The target is the HtrA protease/chaperone protein from Rubrobacteraceae, possibly a single domain of it.

Target sequence: MPSEVAWRVAGALEERGSVKRGYLGILSQPVHLPSAQSAGLGEGRGGLLVVGVEDGSPAGKGGMLLGDILVSLDATPVADTDELQALLTGGRVGREVPVDVVRGGELQTLRVTIGERG

Starting minibinder sequence: SREEIVELKKDDLTARLFREKTEDGEEIFAIEIFKGDRLLMKVRLPKGQSLKDLFQGLVNLFRSFKNEDYKNYLSAYEEDEIVEV

Modelled complex:
Amino acid sequence: MPSEVAWRVAGALEERGSVKRGYLGILSQPVHLPSAQSAGLGEGRGGLLVVGVEDGSPAGKGGMLLGDILVSLDATPVADTDELQALLTGGRVGREVPVDVVRGGELQTLRVTIGERG
Amino acid sequence: SREEIVELKKDDLTARLFREKTEDGEEIFAIEIFKGDRLLMKVRLPKGQSLKDLFQGLVNLFRSFKNEDYKNYLSAYEEDEIVEV
Repeated sequence: MPSEVAWRVAGALEERGSVKRGYLGILSQPVHLPSAQSAGLGEGRGGLLVVGVEDGSPAGKGGMLLGDILVSLDATPVADTDELQALLTGGRVGREVPVDVVRGGELQTLRVTIGERG
Repeated sequence: SREEIVELKKDDLTARLFREKTEDGEEIFAIEIFKGDRLLMKVRLPKGQSLKDLFQGLVNLFRSFKNEDYKNYLSAYEEDEIVEV
């Protein structure tokens, strides 16, 4: 059962903490943006509604607010939490990256320094 | 049960902030956005939000839905898992 063995190995590596994980410090929920073209986004994309920002977090220091809809990280569109988590695992810890959000119906670009999750 | 705390309204767009008590007696908040009687968005917020952040969030979302670019929302959002990132 090769796929089961590969799965167990991948899980063990993550448990040992050998992969550095990026951190923003937000609580998020997927949402759908039916008119993404009007905000300069691709058609039919979703986004991540910010439902909480941890005090003193990278997101908080970067100016993210409750009610923002995160739509891009480091110029890469984000439609759900899996996509965001994958980008945060991609070696961006310590880097200041552009983060696009919809705030008050307008697209804004924030600068956020990606933190490290222990 | 729930208690409406704040309502923002312009034309047929309505944004409401509710306070709800959990079975454990803890206080949580929810935001609902309507166009007429059509629910456009419903979100329950995690515990521990300051009143300042809640009001700012309500205004933020209300303005997002009021903007002409977003007036054509066609779906209500179900309660989904909140994920820390």

All structures and binding effects described here are computed predictions, not measurements.

Mutant 1 changes Gln49 to Glu in a loop of the starting binder, the initial incumbent, and the modelled interface deteriorates. Gln only grazes target Val51, Gly52 and Leu66, whereas Glu rests against Gly52 and Leu66 and hydrogen-bonds to the Val53 backbone. These added contacts do not explain the result, although partly burying a charge beside nonpolar residues may be costly.

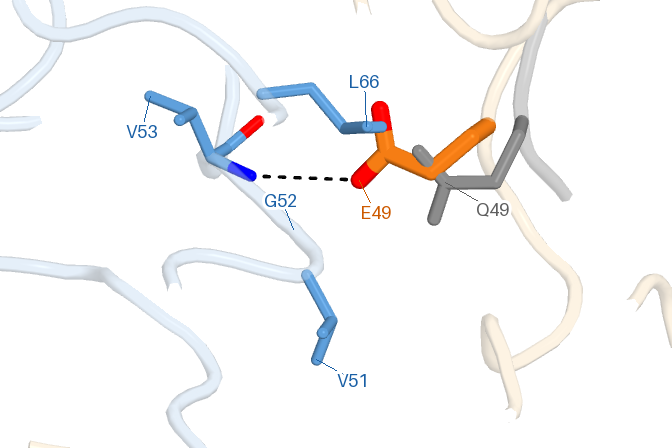
Binder Gln49 (gray) to Glu (orange), with target Val51, Gly52, Val53 and Leu66 (blue). Dashes in these pictures mark polar contacts in a single prediction; only those that persist from model to model count as bonds in the text.

Mutant 2 carries the loop edit Asn67 to Tyr, which is expected to hurt. Asn lies against target Gly105 and hydrogen-bonds to its backbone, while Tyr finds no lasting partner. Binder Tyr70 also leaves target Val102, and binder Glu84 loses its salt bridge to target Arg117. A compact polar side chain probably suits this glycine loop better than a large ring.

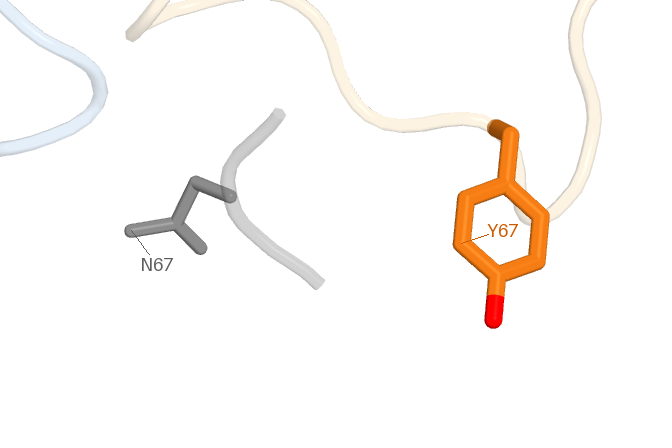
Asn67 to Tyr, with the old binder overlaid on the new pose and no target residue near enough to draw.

Mutant 3 combines Met41 to Lys, Leu45 to Phe, Asn60 to Tyr and Tyr77 to Asp. Predicted affinity decreases sharply, and the binder cannot be placed reliably. In the incumbent, Met41 and Leu45 of strand 4 meet target Val31 and Val51, respectively. Asn60, in the binder's helix, hydrogen-bonds to target Asp68 and the backbones of Leu66, Gly67 and Gly104. Added charge or bulk could disrupt either patch, but no single edit can be blamed.

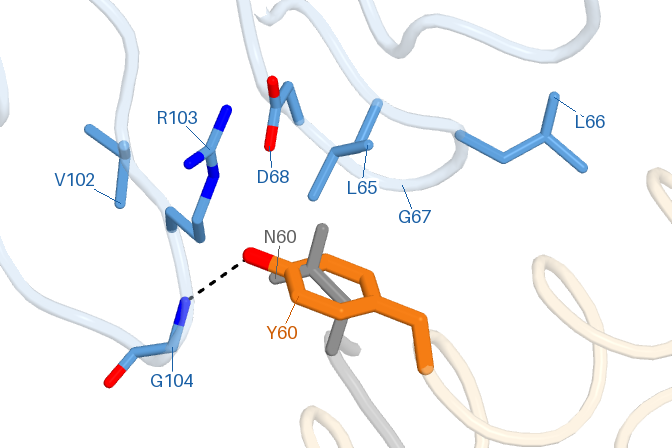
Asn60 to Tyr, with target Leu65 through Asp68 and Val102 through Gly104.

In mutant 4, Tyr77 to Lys leaves predicted affinity about the same. Neither residue makes a persistent target contact from this loop position, which may explain the tolerance. The starting design remains the incumbent.

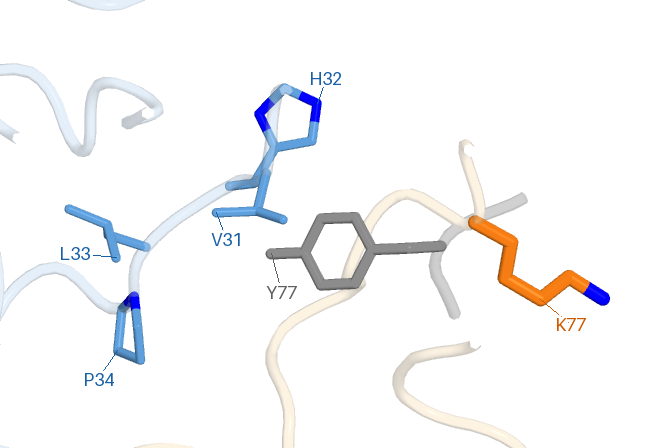
Tyr77 to Lys, with target Val31, His32, Leu33 and Pro34.

Mutant 5 introduces Leu45 to Lys, Leu61 to Ile, Ser64 to Ile and Asp69 to Val. The modelled interface deteriorates severely, leaving no dependable binding geometry. In the incumbent, Leu45 meets target Val51, Leu61 meets target Gly67, and Ser64 hydrogen-bonds to the target backbone at Gly104 and Gly105. Charge on the valine patch and beta-branched residues in the helix are both plausible causes.

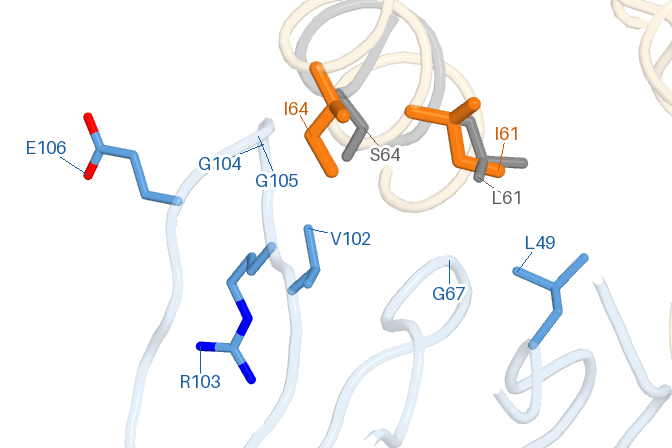
Ser64 to Ile and Leu61 to Ile, overlaid on the earlier pose, with target Leu49, Gly67 and Val102 through Glu106.

Mutant 6 changes Glu84 to Arg in strand 5, with essentially no predicted effect. Both side chains lie against target Leu27. Glu forms a salt bridge with target Arg117 but sits near target Glu54, while Arg pairs with Glu54 and sits near Arg117. Each charge thus meets both attraction and repulsion, which may even out.

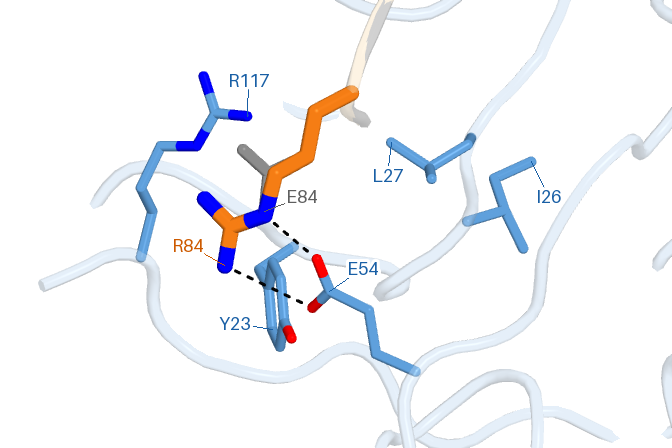
Glu84 to Arg, with target Leu27, Glu54 and Arg117.

The loop edit Tyr73 to Glu, in mutant 7, is expected neither to help nor to hurt. Glu keeps the contact with target Pro34, so a ring seems unnecessary here. Binder Tyr70 now also reaches Pro34, while binder Glu84 loses its salt bridge to target Arg117.

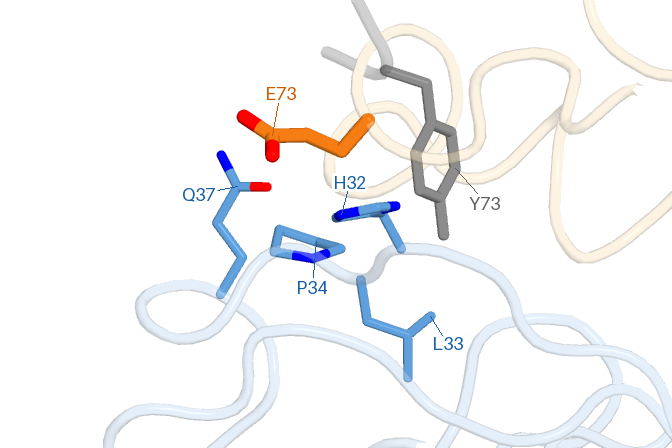
Tyr73 to Glu, with target His32, Leu33, Pro34 and Gln37.

Mutant 8 changes Leu45 to Ile in strand 4, and predicted affinity increases. Leu contacts target Val51, whereas Ile spans both Val51 and Leu66. Binder Gln49 also settles against target Gly52 and hydrogen-bonds to the Val53 backbone, and binder Ile82 reaches target Gln29. Branching closer to the backbone apparently fits this hydrophobic patch better and helps seat neighbouring residues. This mutant becomes the incumbent.

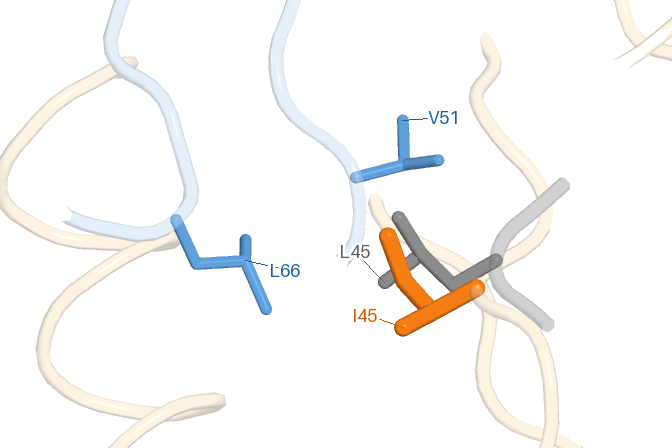
Leu45 to Ile, with target Val51 and Leu66.

With Arg63 to Lys in the helix, mutant 9 has much the same predicted affinity as the incumbent. Either long, positive side chain leans on target Gly104, suggesting that the guanidinium group is dispensable. Binder Ile82 loses contact with target Gln29 at no evident cost.

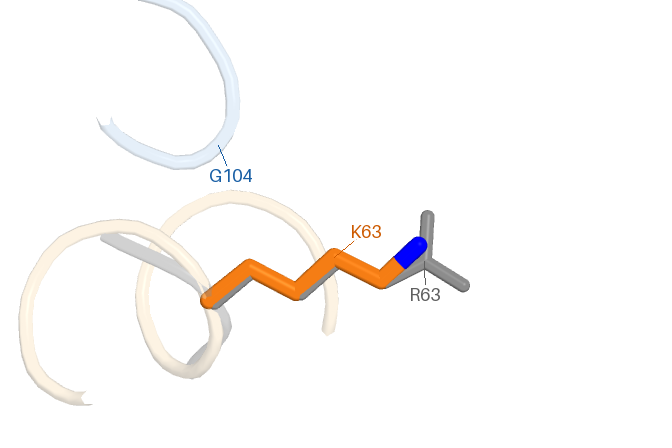
Arg63 to Lys, with target Gly104.

Mutant 10 carries the loop edit Ser75 to Tyr, and the modelled interface is no better or worse. Ser only brushes target His32, while Tyr makes firmer contact. The extra packing seems to add little, and the edit is not kept.

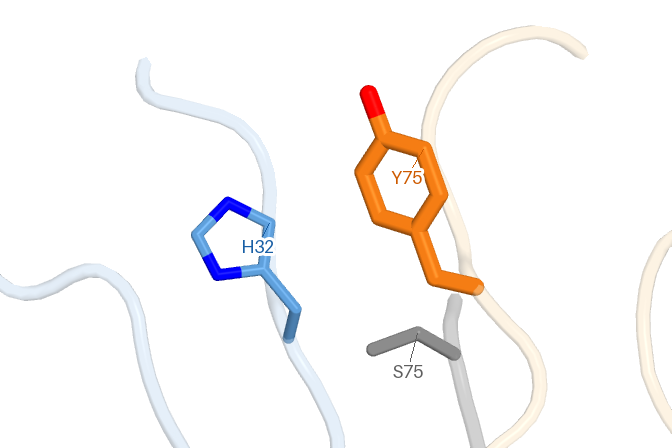
Ser75 to Tyr, with target His32.

Mutant 11 combines Ile33 to Val, Ile45 to Leu, Tyr73 to Glu and Ala76 to Ser, a set expected to hurt. Position 45 loses target Leu66, and the contacts that binder Gln49 and Ile82 gained in mutant 8 disappear. Glu73 only skims the target loop where Tyr met Leu33 and Pro34, while binder positions 33 and 76 make little or no contact either way. Given mutant 8, the return to Leu45 probably contributes, though the other edits may too.

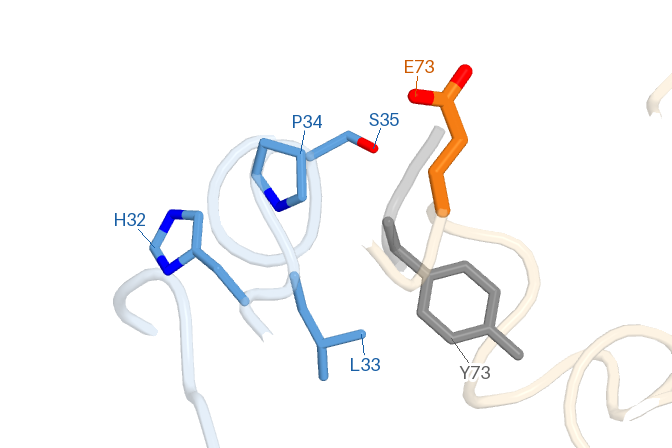
Tyr73 to Glu, with target His32, Leu33, Pro34 and Ser35.

In mutant 12, the helix edit Ser64 to Leu leaves predicted affinity roughly unchanged. Leu gives up the serine's hydrogen bonds to target Gly104 and Gly105 and makes only glancing contacts. Binder Asn60 also loses its hydrogen bonds to target Gly67, Asp68 and Gly104. The contacts do not explain this tolerance, which cautions against treating every polar contact as essential.

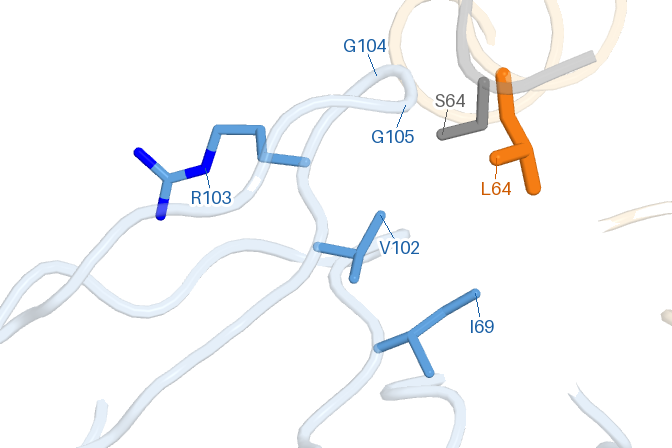
Ser64 to Leu, with target Ile69 and Val102 through Gly105.

Mutant 13 introduces Ile45 to His, Arg63 to Asp, Asp69 to Glu and Glu84 to Ala, and the modelled interface deteriorates greatly. His45 touches target Val51 and hydrogen-bonds to its backbone but no longer reaches Leu66. Ala84 loses most of the contact with target Leu27, while Asp63 still meets target Gly104. Binder Pro46 and Ile82 also part from target Val51 and Gln29, respectively. Reduced nonpolar packing is a likely cause, although the edits cannot be separated.

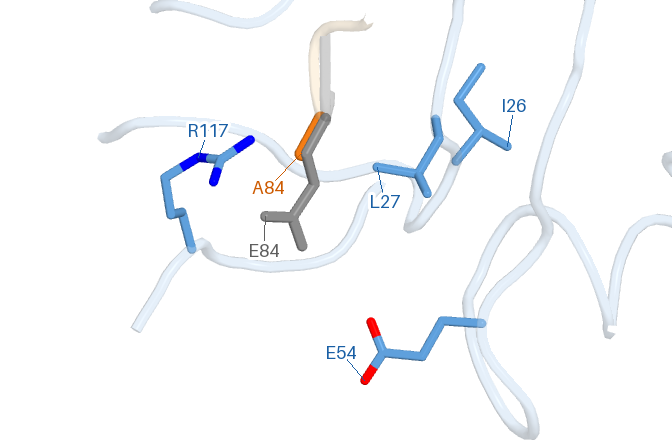
Glu84 to Ala, with target Ile26, Leu27, Glu54 and Arg117.

Mutant 14 carries Val43 to Tyr, Asp53 to Glu, Leu54 to Phe and Ala76 to Asp. Together they are expected to hurt badly, and no trustworthy complex emerges. In the incumbent, Val43 of strand 4 sits against target Leu49 and Val51, helix positions 53 and 54 graze target Leu66, and Ala76 lies near target Val31 and Leu49. The rings may crowd this hydrophobic surface, or Asp76 may bring charge too close to it.

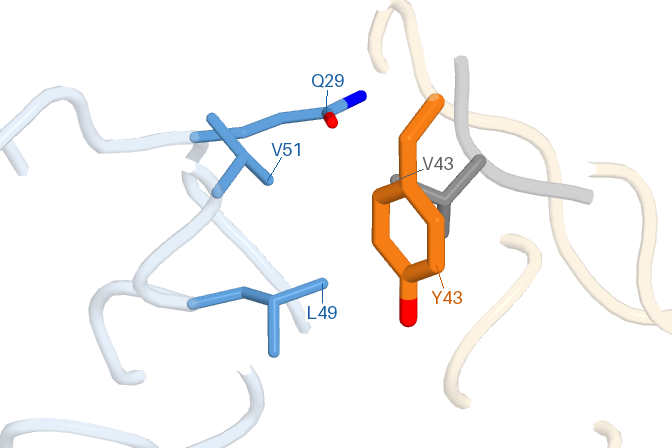
Val43 to Tyr, with target Gln29, Leu49 and Val51.

Mutant 15 changes Val83 to Thr in strand 5, and predicted affinity holds steady. Both residues hydrogen-bond through their backbone to target Ser28 and touch target Thr81. Thr has nearly the shape of Val, which presumably preserves the strand pairing.

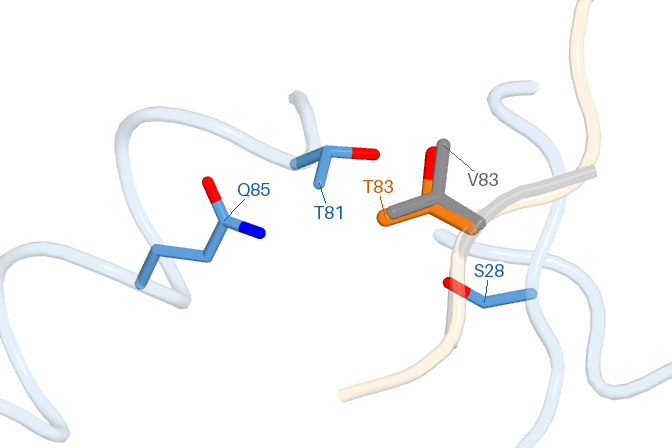
Val83 to Thr, with target Ser28, Thr81 and Gln85.

Mutant 16 combines the loop edits Tyr73 to Glu, Ala76 to Val, Tyr77 to Lys and Glu81 to Ala. The modelled interface improves, and this mutant becomes the incumbent. Where Tyr77 only brushed target Gln29, Lys77 pairs backbone to backbone with target Pro30, lies along Pro30, Val31 and His32, and hydrogen-bonds to the Ala79 backbone. Binder Val76 now presses on target Gln29, which also hydrogen-bonds to the backbone of binder Glu78. Glu73 keeps target Pro34 but cedes Leu33 to binder Tyr70, and Ala81 stays peripheral. Binder Leu61 and Ile82 lose target Gly67 and Leu27, respectively.

The loop appears to settle more closely along the target strand. The edits at 73 and 77 were each neutral in the starting design, so the gain may depend on Val76, Ala81 or the combination.

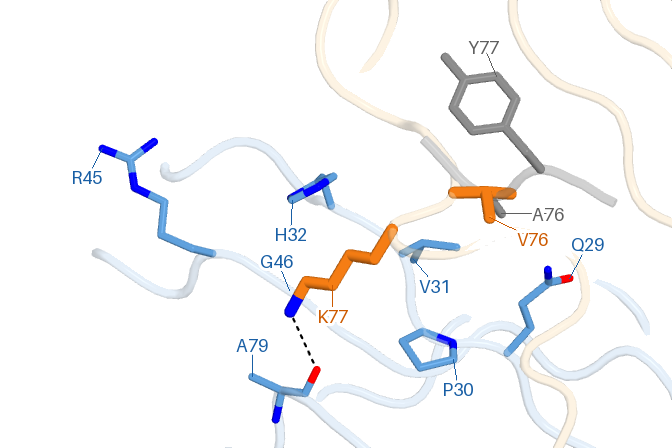
Tyr77 to Lys and Ala76 to Val, with the old binder overlaid on the new pose beside target Gln29 through His32 and Ala79.

In mutant 17, Ala81 to Ser makes no appreciable difference to predicted affinity. Both small loop residues only skim target Ser28, Gln29 and Pro30, so the hydroxyl seems to have little to engage. Ala81 is retained.

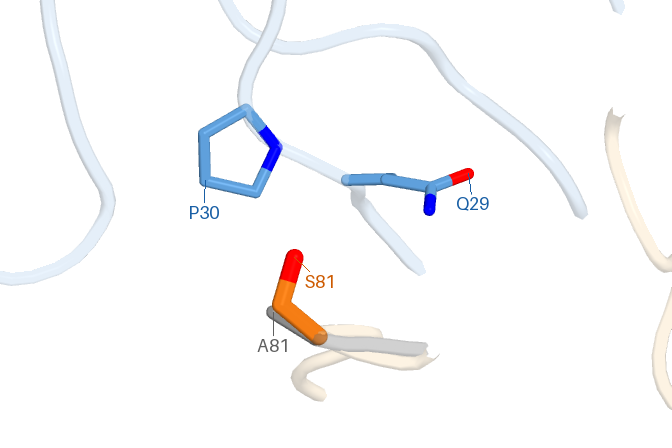
Ala81 to Ser, with target Gln29 and Pro30.

Mutant 18 introduces Pro46 to Arg, Asn60 to Gly, Asp69 to Leu and Lys77 to Trp. Predicted affinity decreases steeply, and the binder's placement becomes uncertain. The edits remove the proline that meets target Leu27 and Val51, the hydrogen-bonding amide of Asn60, and the lysine lying along target Pro30 through His32. Gly may also destabilize the helix, but the individual contributions are unresolved.

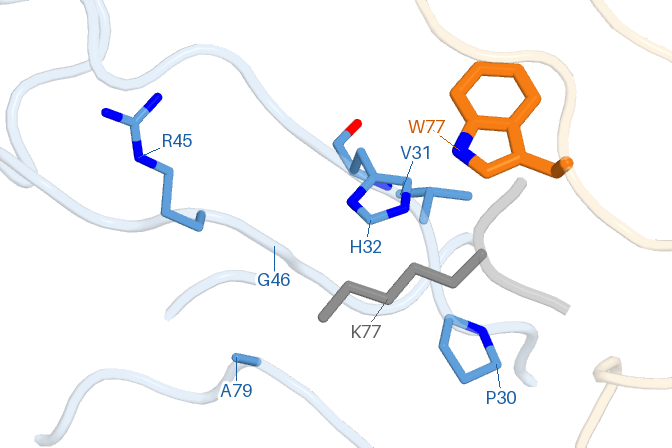
Lys77 to Trp, overlaid on the earlier pose, with target Pro30, Val31, His32, Arg45, Gly46 and Ala79.

The best design overall is mutant 16, which carries Leu45 to Ile, Tyr73 to Glu, Ala76 to Val, Tyr77 to Lys and Glu81 to Ala. Its interface is modelled with confidence and is greatly improved over that of the starting design.

Final minibinder sequence: SREEIVELKKDDLTARLFREKTEDGEEIFAIEIFKGDRLLMKVRIPKGQSLKDLFQGLVNLFRSFKNEDYKNELSVKEEDAIVEV

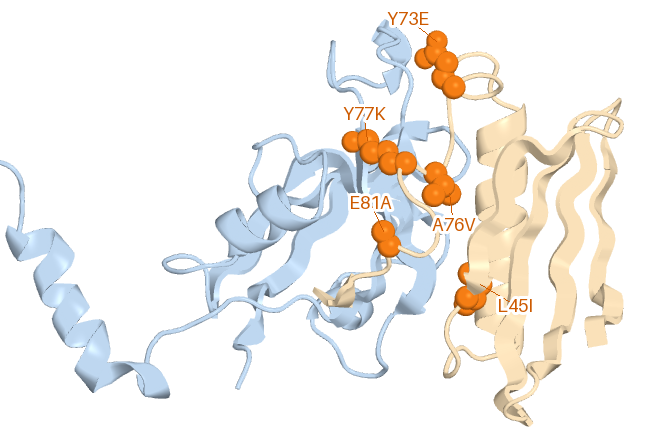
The final complex, with the target in pale blue, the binder in pale orange and side chains that differ from the start as orange spheres.

For this target, the predictions favor compact nonpolar side chains over the patch formed by its Leu27, Leu49, Val51 and Leu66. Binder Val43, Ile45 and Pro46 supply them, and Ile in place of Leu at 45 is the only gain traced to a single edit. The predictions also favor backbone pairing along target Gly25 through His32, made by binder Ser75, Lys77, Val83 and Val85. Val or Thr serves at 83, while Val76 and Lys77 are supported only as part of a set with Glu73 and Ala81.

Neutral amides suit the target's exposed backbone: binder Gln49 is preferred to Glu near target Val53, and binder Asn67 to Tyr near target Gly105. Binder Asn60 is prudent to keep, although it was replaced only alongside other edits and some of its hydrogen bonds appear dispensable. Binder positions 63, 64, 73, 75, 81 and 84 tolerate the single edits tried, including a charge reversal at 84. The predictions disfavor combinations that put bulky rings or charges at binder positions 43, 45 or 46, where the binder meets the target's hydrophobic patch.